Researcher: The target is a PIN domain protein from Burkholderiaceae.

Target sequence: MIGLDTNVLVRYFAQDDKVQSARATALIESLSVETPGYVTQVALVELVWVMTRAYSAAREDVATIIEALLRAKDFSVENSEVVWKALKVFASTKAASLIA

Starting binder sequence: AKDQLKFALEFMIGIIEALIKEIKKKSPKKYRIFKKLLESAKKELDSDDDDEEVLESIFKKFIRILKLIKQ

Structure prediction before any mutation:
């Protein structure tokens, strides 16, 4: 099990640096069900923040990233059930946020 | 921009709330401490001041809460 820090995840999802993003992609593609990438709660939350603030990711893009991490067999997300519950609430509050 | 940052913070709140709910089962005393910290930070988020620096300060408070939960 390989710990994936926020920087690796940002390079992978943003694809914003030809060299660093290629290195991040190569690392993630080397993962397997037997040796998955571990994503901590802190790394996940920091990824969401960075994608939103630095890369202007829309709410839908962020939700897609989170869901991809949760569904991929090559990733192991810390307390994934908690993250699924938060994702479902996050997606369902879209209309409520627009009202406010 | 600011609205998207607030949604990111709401996602973080959902995670923290679910985690402290599990802590309540093991340690009601720790739950009360973390709940109080979370509610204080949520109150700042509910203010009309949504400047990026304020939102980043709130984000950092949420990160501190997450790190404390994991100790």
């Amino acid at each position: 099990m390989i710990g994936l820090d926020t920087n690796v995840l940002v390079r992978y999802f943003a694809q914003d640096d030809k060299v660093q993003s290629a290195r991040a992609t190569a690392l993630i593609e080397s993962l397997s069900v037997e040796t998955p990438g571990y994503v901590t709660q802190v790394a996940l939350v920091e990824l969401v923040w960075v994608m939103t603030r630095a890369y202007s990711a829309a709410r839908e893009d962020v939700a897609t990233i989170i869901e991809a991490l949760l569904r991929a067999k090559d990733f192991s997300v810390e307390n994934s059930e908690v993250v699924w519950k938060a994702l479902k609430v996050f997606a369902s509050t879209k209309a409520a946020s627009l009202i406010a | 921009a600011k609205d998207q940052l607030k949604f990111a913070l709401e996602f973080m709140i959902g995670i923290i709330e679910a985690l402290i709910k599990e802590i309540k089962k093991k340690s009601p005393k720790k739950y009360r401490i973390f709940k109080k910290l979370l509610e204080s930070a949520k109150k700042e988020l509910d203010s009309d001041d949504d400047d990026e620096e304020v939102l980043e300060s709130i984000f950092k408070k949420f990160i501190r809460i997450l790190k404390l939960i994991k100790q």

Modeller: All structures and binding outcomes here are computed, and none has been checked by experiment.

Researcher: What does Phe7→Tyr/Phe11→Asn do to the starting binder?

Modeller: Predicted affinity falls sharply. Phe11, in the binder's first helix, fills a hydrophobic pocket lined by the target's Leu44, Val48, Ile66, Ala86 and Phe90, whereas the small, polar Asn reaches only Phe90. Tyr7 stays against the target's Arg59 but trades Phe90 for Lys94. Emptying the pocket is the likelier cause, though the changes come together. The starting binder remains the best design so far.

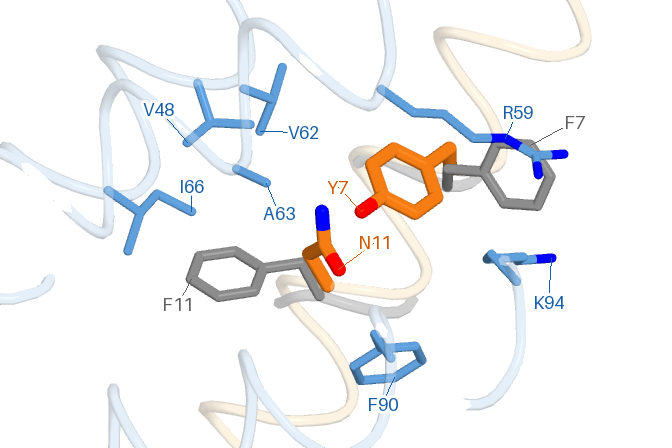
Phe7→Tyr/Phe11→Asn near the target's Val48, Arg59, Ile66, Phe90 and Lys94, with old side chains gray, new ones orange and target residues blue. The close-ups each come from a single predicted structure, whose polar contacts are dashed; some don't hold up in repeat predictions, and the text doesn't count them.

Researcher: What about Ala8→Gly/Lys70→Leu?

Modeller: Predicted binding is essentially unchanged, and neither change is kept. Without Ala's methyl group, binder position 8 only grazes the target's Val48 and Thr52. In the binder's third helix, Leu70 gives up a salt bridge to the target's Glu78 and rests against Gln41. A new salt bridge from binder Glu10 to the target's Arg59 may help offset the losses.

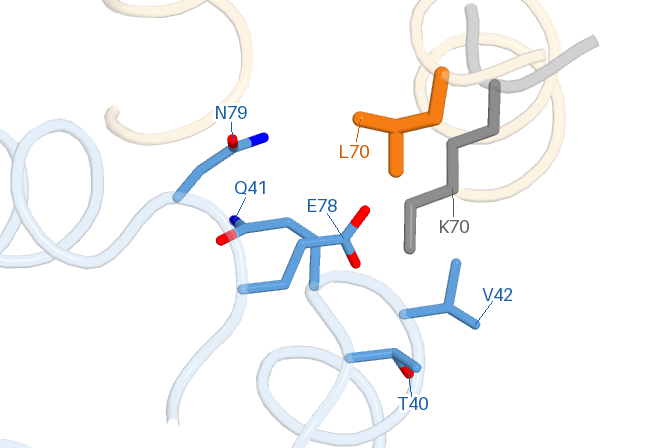
Lys70→Leu beside the target's Gln41, Val42 and Glu78.

Researcher: And Gln4→Glu/Phe59→Met?

Modeller: The calculation has no clear preference, so the starting binder stays. Binder Gln4 only brushes the target, while Glu4 forms a salt bridge with the target's Arg59 and a hydrogen bond to its backbone. Binder Met59 keeps Phe's contact with the target's Trp49 but loses Glu46. A gain and a loss may be cancelling.

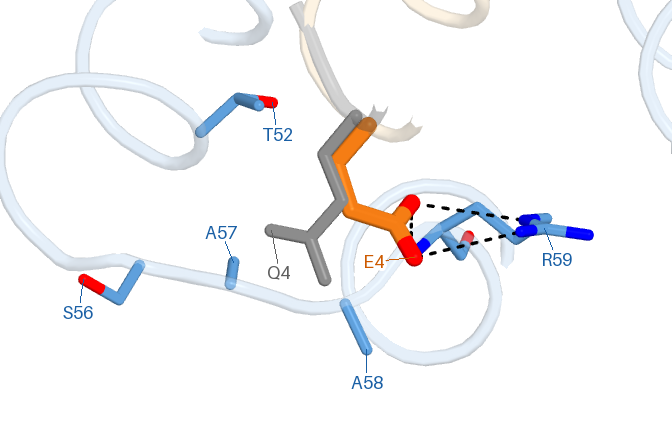
Gln4→Glu near the target's Ser56, Ala58 and Arg59.

Researcher: How does Phe11→Val/Glu56→Tyr fare?

Modeller: It is inferior by the score and is dropped. Binder Val11 is hydrophobic but short, and just skims the target's Ile66. Binder Tyr56 still lies against the target's Trp49 but lacks Glu's salt bridge to Arg53. Either loss could matter.

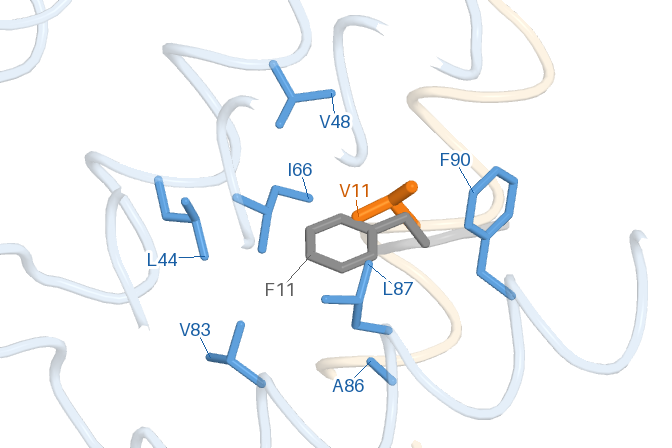
Phe11→Val among the target's Leu44, Val48, Ile66, Ala86 and Phe90.

Researcher: What happens with Leu66→Gln in the binder?

Modeller: Predicted binding is reduced, so Leu stays. Both side chains touch the target's Val45 from the third helix. Valine's side chain offers an amide no hydrogen bond, so Gln probably sheds water without compensation.

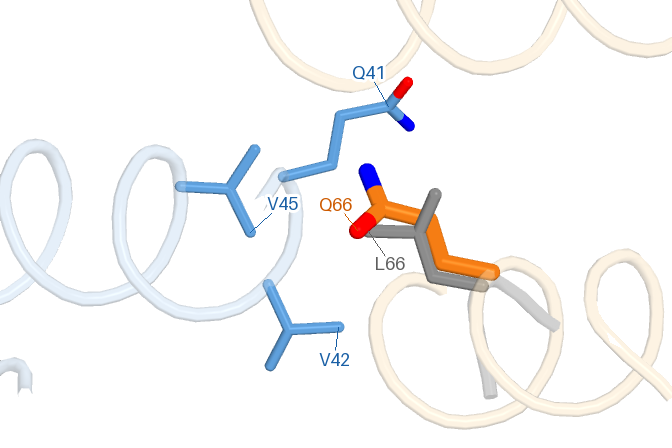
Leu66→Gln beside the target's Gln41, Val42 and Val45.

Researcher: And Leu5→Ile/Lys70→Gln?

Modeller: Predicted affinity holds about level, and the pair is not retained. Binder Ile5 keeps the target's Trp49 and Arg53 but loses Thr52, while binder Ala8 gains Val48 and Trp49. Binder Gln70 exchanges the salt bridge with the target's Glu78 for a hydrogen bond to Gln41, again suggesting that this bridge is replaceable.

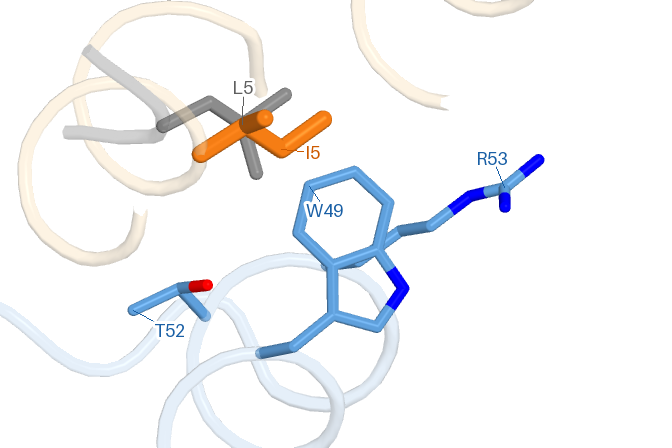
Leu5→Ile against the target's Trp49, Thr52 and Arg53.

Researcher: What does Phe11→Met do?

Modeller: The calculation strongly disfavors it, and Phe stays. In the target's pocket, Met retains only Ala86, and binder Leu19 also loses the target's Val82. Hydrophobicity alone seems insufficient: a flexible chain cannot cover the same surface as a broad, rigid ring.

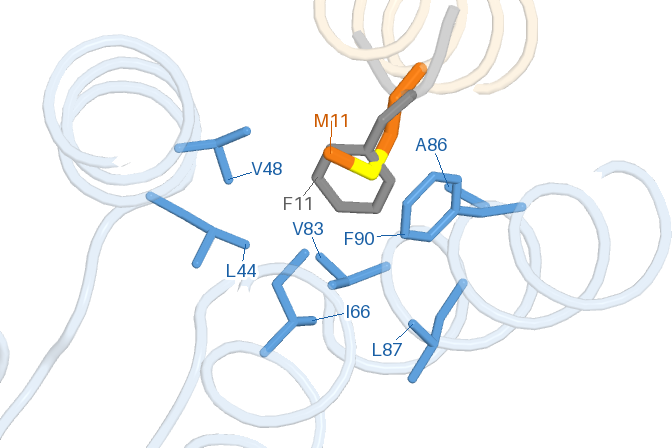
Phe11→Met among the target's Leu44, Val48, Ile66, Ala86 and Phe90.

Researcher: How about Phe59→Leu?

Modeller: Predicted affinity falls, so the change is discarded. Binder Leu59 touches the target's Trp49 but not Glu46. Met loses the same contact without an overall penalty, but it comes with Gln4→Glu, which may mask a cost.

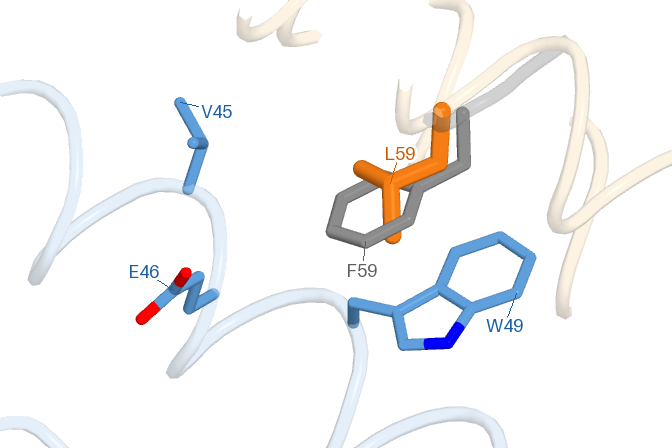
Phe59→Leu near the target's Val45, Glu46 and Trp49.

Researcher: And Phe11→Val by itself?

Modeller: This design is inferior by the score and is set aside. Of the target's pocket residues, Val reaches only Phe90, so the shorter side chain appears costly even with binder Glu56 intact. The contacts do not explain why Val does less harm than Met.

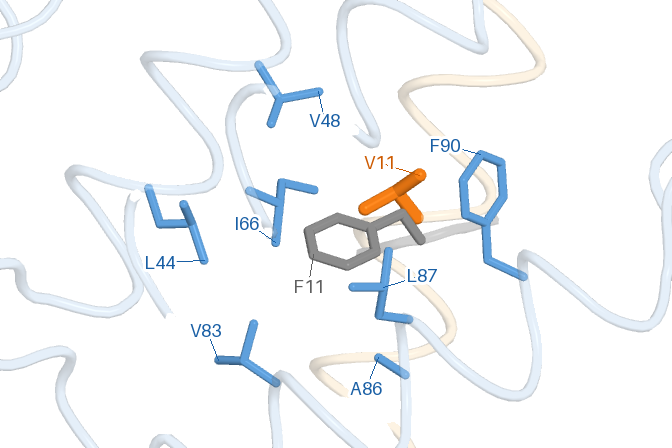
Phe11→Val with the target's Leu44, Val48, Ile66 and Phe90.

Researcher: What comes of Phe59→His/Lys70→Asn?

Modeller: Predicted binding hardly moves, and the starting binder is still the best design so far. Binder His59 keeps a ring against the target's Trp49 and hydrogen bonds to Glu46, which may suit this partly polar spot. Binder Asn70 loses the bridge to the target's Glu78 and makes only glancing contact.

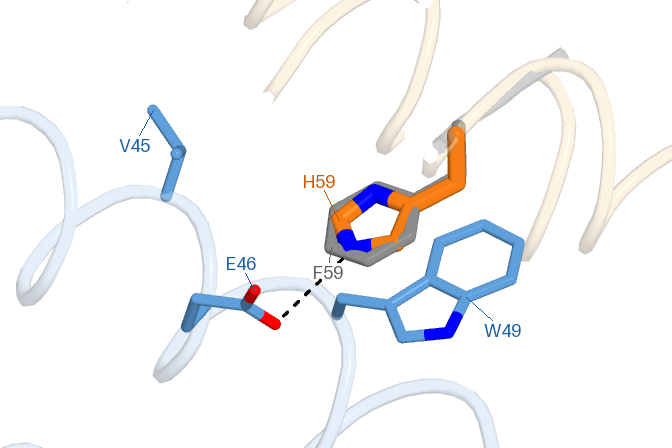
Phe59→His near the target's Val45, Glu46 and Trp49.

Researcher: What about Leu19→Asn/Glu56→Asp?

Modeller: Predicted affinity rises, and this becomes the best design so far. In the first helix, binder Asn19 gives up Leu's contact with the target's Val82 and hydrogen bonds to Gln41. In the third, the shorter Asp56 keeps the salt bridge to the target's Arg53 and accepts a hydrogen bond from Trp49. Binder Ile15 gains the target's Gln41 and Val83, although binder Glu52 loses its bridge to Arg53. The new hydrogen bonds plausibly help, but neither change can be credited alone.

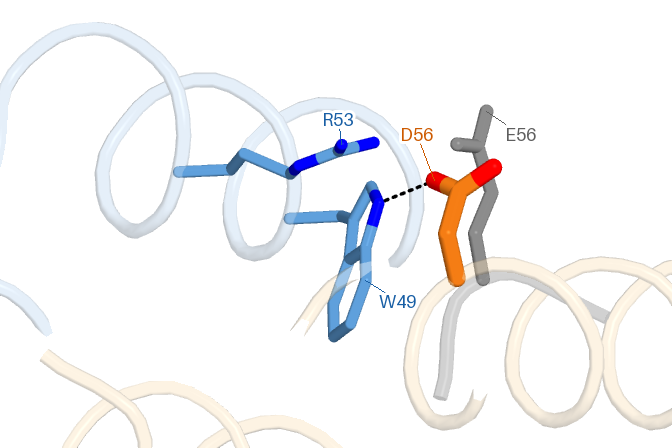
Glu56→Asp beside the target's Trp49 and Arg53.

Researcher: On that design, what does Gln4→Arg do?

Modeller: It leaves predicted binding about the same and is not kept. Binder Arg4 lies against the target's loop around Ser56 and Ala58 more closely than Gln does, but forms no salt bridge, so its charge seems to add little.

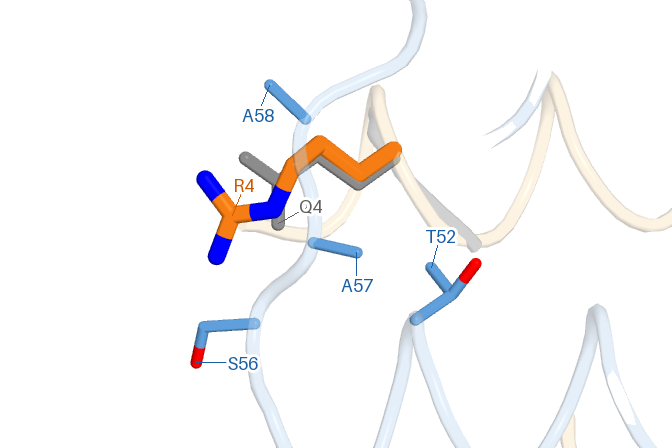
Gln4→Arg near the target's Thr52, Ser56, Ala57 and Ala58.

Researcher: And Leu5→Met/Leu66→Trp?

Modeller: Predicted binding is greatly reduced, so the pair is dropped. Binder Met5 keeps the target's Trp49 and Arg53 and loses Thr52. Binder Trp66 meets the target's Gln41, Val42 and Val45, as Leu now does. However, binder Lys70 loses its hydrogen bond to the target's Gln41, and binder Leu9 loses Trp49. The bulky indole may be displacing its neighbors, though this pair cannot establish that.

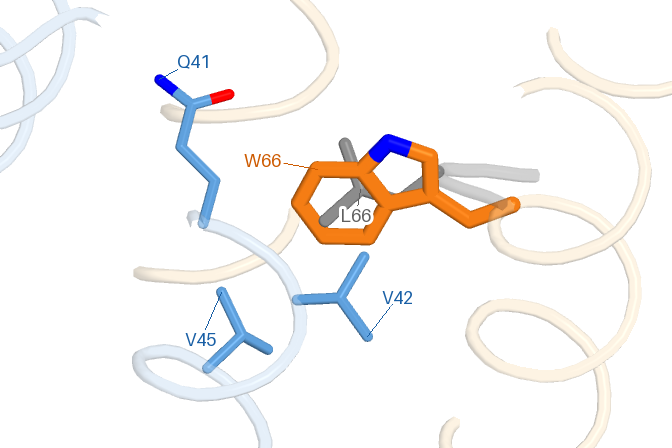
Leu66→Trp against the target's Gln41, Val42 and Val45.

Researcher: What does Leu5→Met do alone?

Modeller: The calculation favors it, and it joins Asn19 and Asp56 in the best design so far. That points to Trp66 as the problem in the preceding pair. Binder Met5 again touches the target's Trp49 and Arg53, while binder Gln4 settles against Thr52 and Ser56, and binder Ala8 gains Val48. Binder Ile15 and Ala18 lose the target's Gln41 and Val82, respectively. Flexible Met may let the helix seat better, but Ile5 makes similar contacts in a design that gains nothing, so the explanation is uncertain.

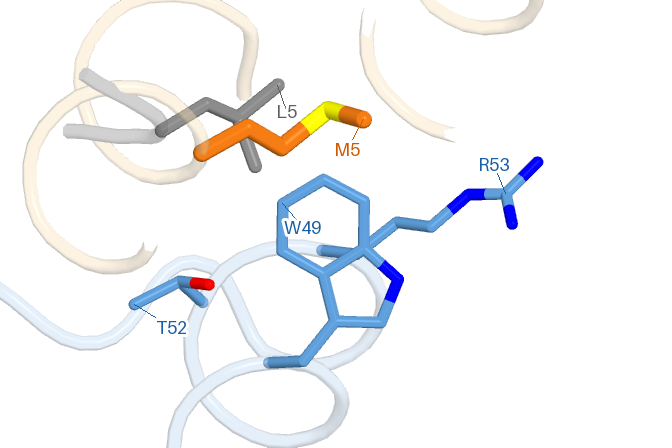
Leu5→Met against the target's Trp49, Thr52 and Arg53.

Researcher: How does Ile15→Thr/Lys70→Arg compare with that?

Modeller: The two designs are about equal by the score, and neither change is carried forward. The smaller binder Thr15 keeps the target's Val45 but loses Val83 and Ala86. Binder Arg70 preserves the salt bridge to the target's Glu78 and loses Gln41. The contacts do not show why these losses are tolerated.

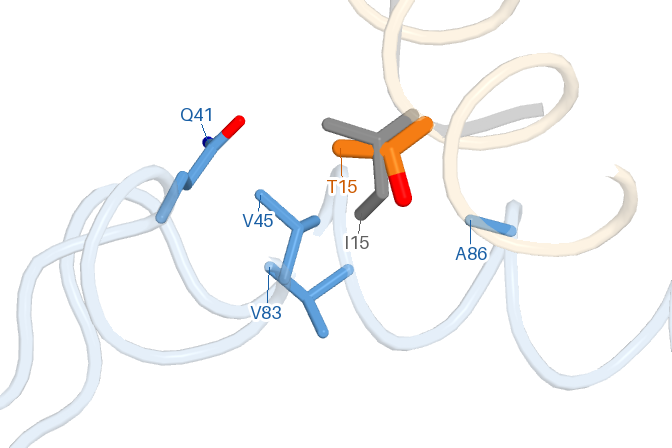
Ile15→Thr near the target's Gln41, Val45, Val83 and Ala86.

Researcher: And Gln4→Arg with Met5 in place?

Modeller: Predicted affinity falls, so Gln stays. Binder Arg4 keeps the target's Ser56 but loses Thr52. Binder Glu10 also loses its bridge to the target's Arg59, and binder Ala8 and Phe11 lose Val48 and Val45, respectively. The same change is neutral beside Leu5, perhaps because Gln4 has less contact to give up there.

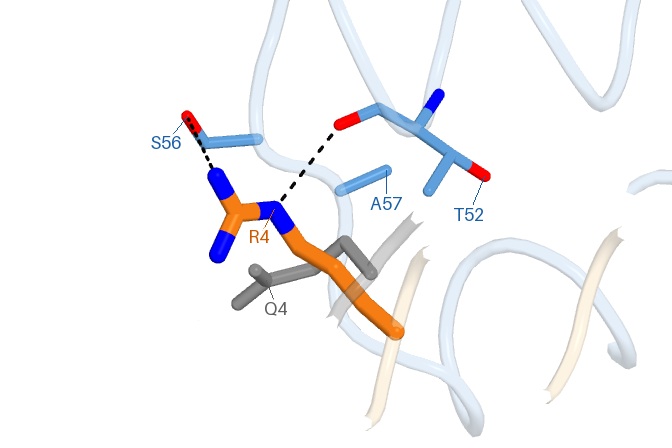
Gln4→Arg near the target's Thr52, Ser56 and Ala57.

Researcher: What about Ile63→Arg?

Modeller: Predicted binding is much the same, and the change is not kept. Ile63, in the binder's third helix, only skims the target, whereas Arg forms a salt bridge with its Glu46. The cost of desolvating the charges and fixing a long side chain may cancel that attraction.

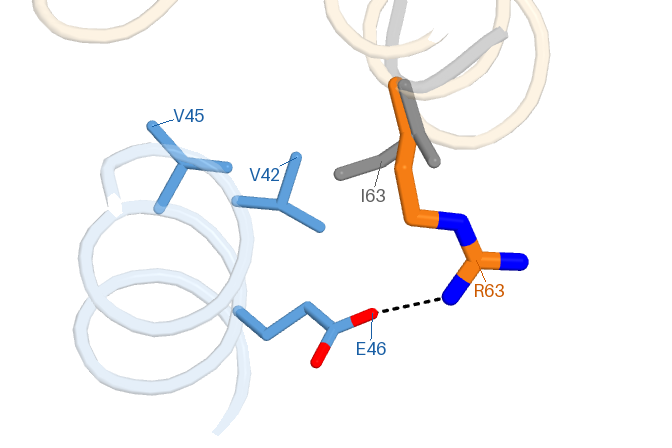
Ile63→Arg beside the target's Val42, Val45 and Glu46.

Researcher: Which design is best overall?

Modeller: The one carrying Leu5→Met/Leu19→Asn/Glu56→Asp. Its predicted binding is greatly improved over the start, and its interface is modelled with confidence.

Final binder sequence: AKDQMKFALEFMIGIIEANIKEIKKKSPKKYRIFKKLLESAKKELDSDDDDEEVLDSIFKKFIRILKLIKQ

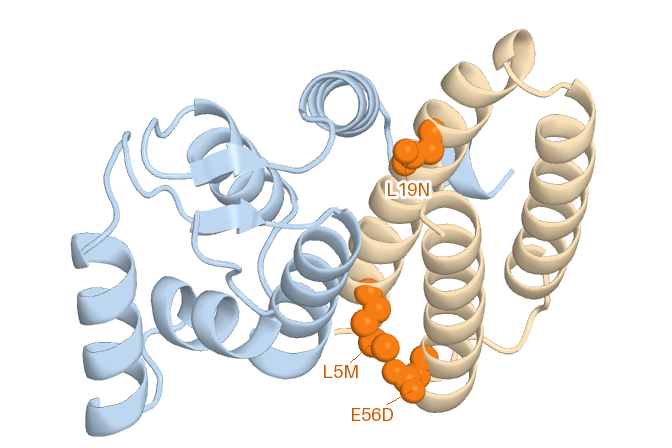
The whole final complex, with the target pale blue, the binder pale orange and the side chains that differ from the start as orange spheres.

Researcher: What does this target want from a binder?

Modeller: The predictions favor a hydrophobic center with well-placed polar groups around it. Above all, they favor Phe at binder position 11, filling the pocket between the target's Leu44, Val48, Ile66, Ala86 and Phe90. Met, Val and Asn there all appear in designs with lower predicted affinity. Binder position 66 suits a medium-sized hydrophobic side chain, Leu, against the target's Val45, with polar Gln and bulky Trp best avoided.

Around the target's Trp49 and Arg53, the calculation prefers Met at binder position 5 and Phe over Leu at 59, where His and Met are tolerated in paired changes. Binder Asp56 and Asn19, hydrogen bonding to the target's Trp49 and Gln41 respectively, are favored as a pair. Binder position 70 appears permissive, and Arg at 4 is disfavored beside Met5. Designs adding a salt bridge from binder position 4 or 63 show no predicted gain, so preserving the fit of the hydrophobic center comes first.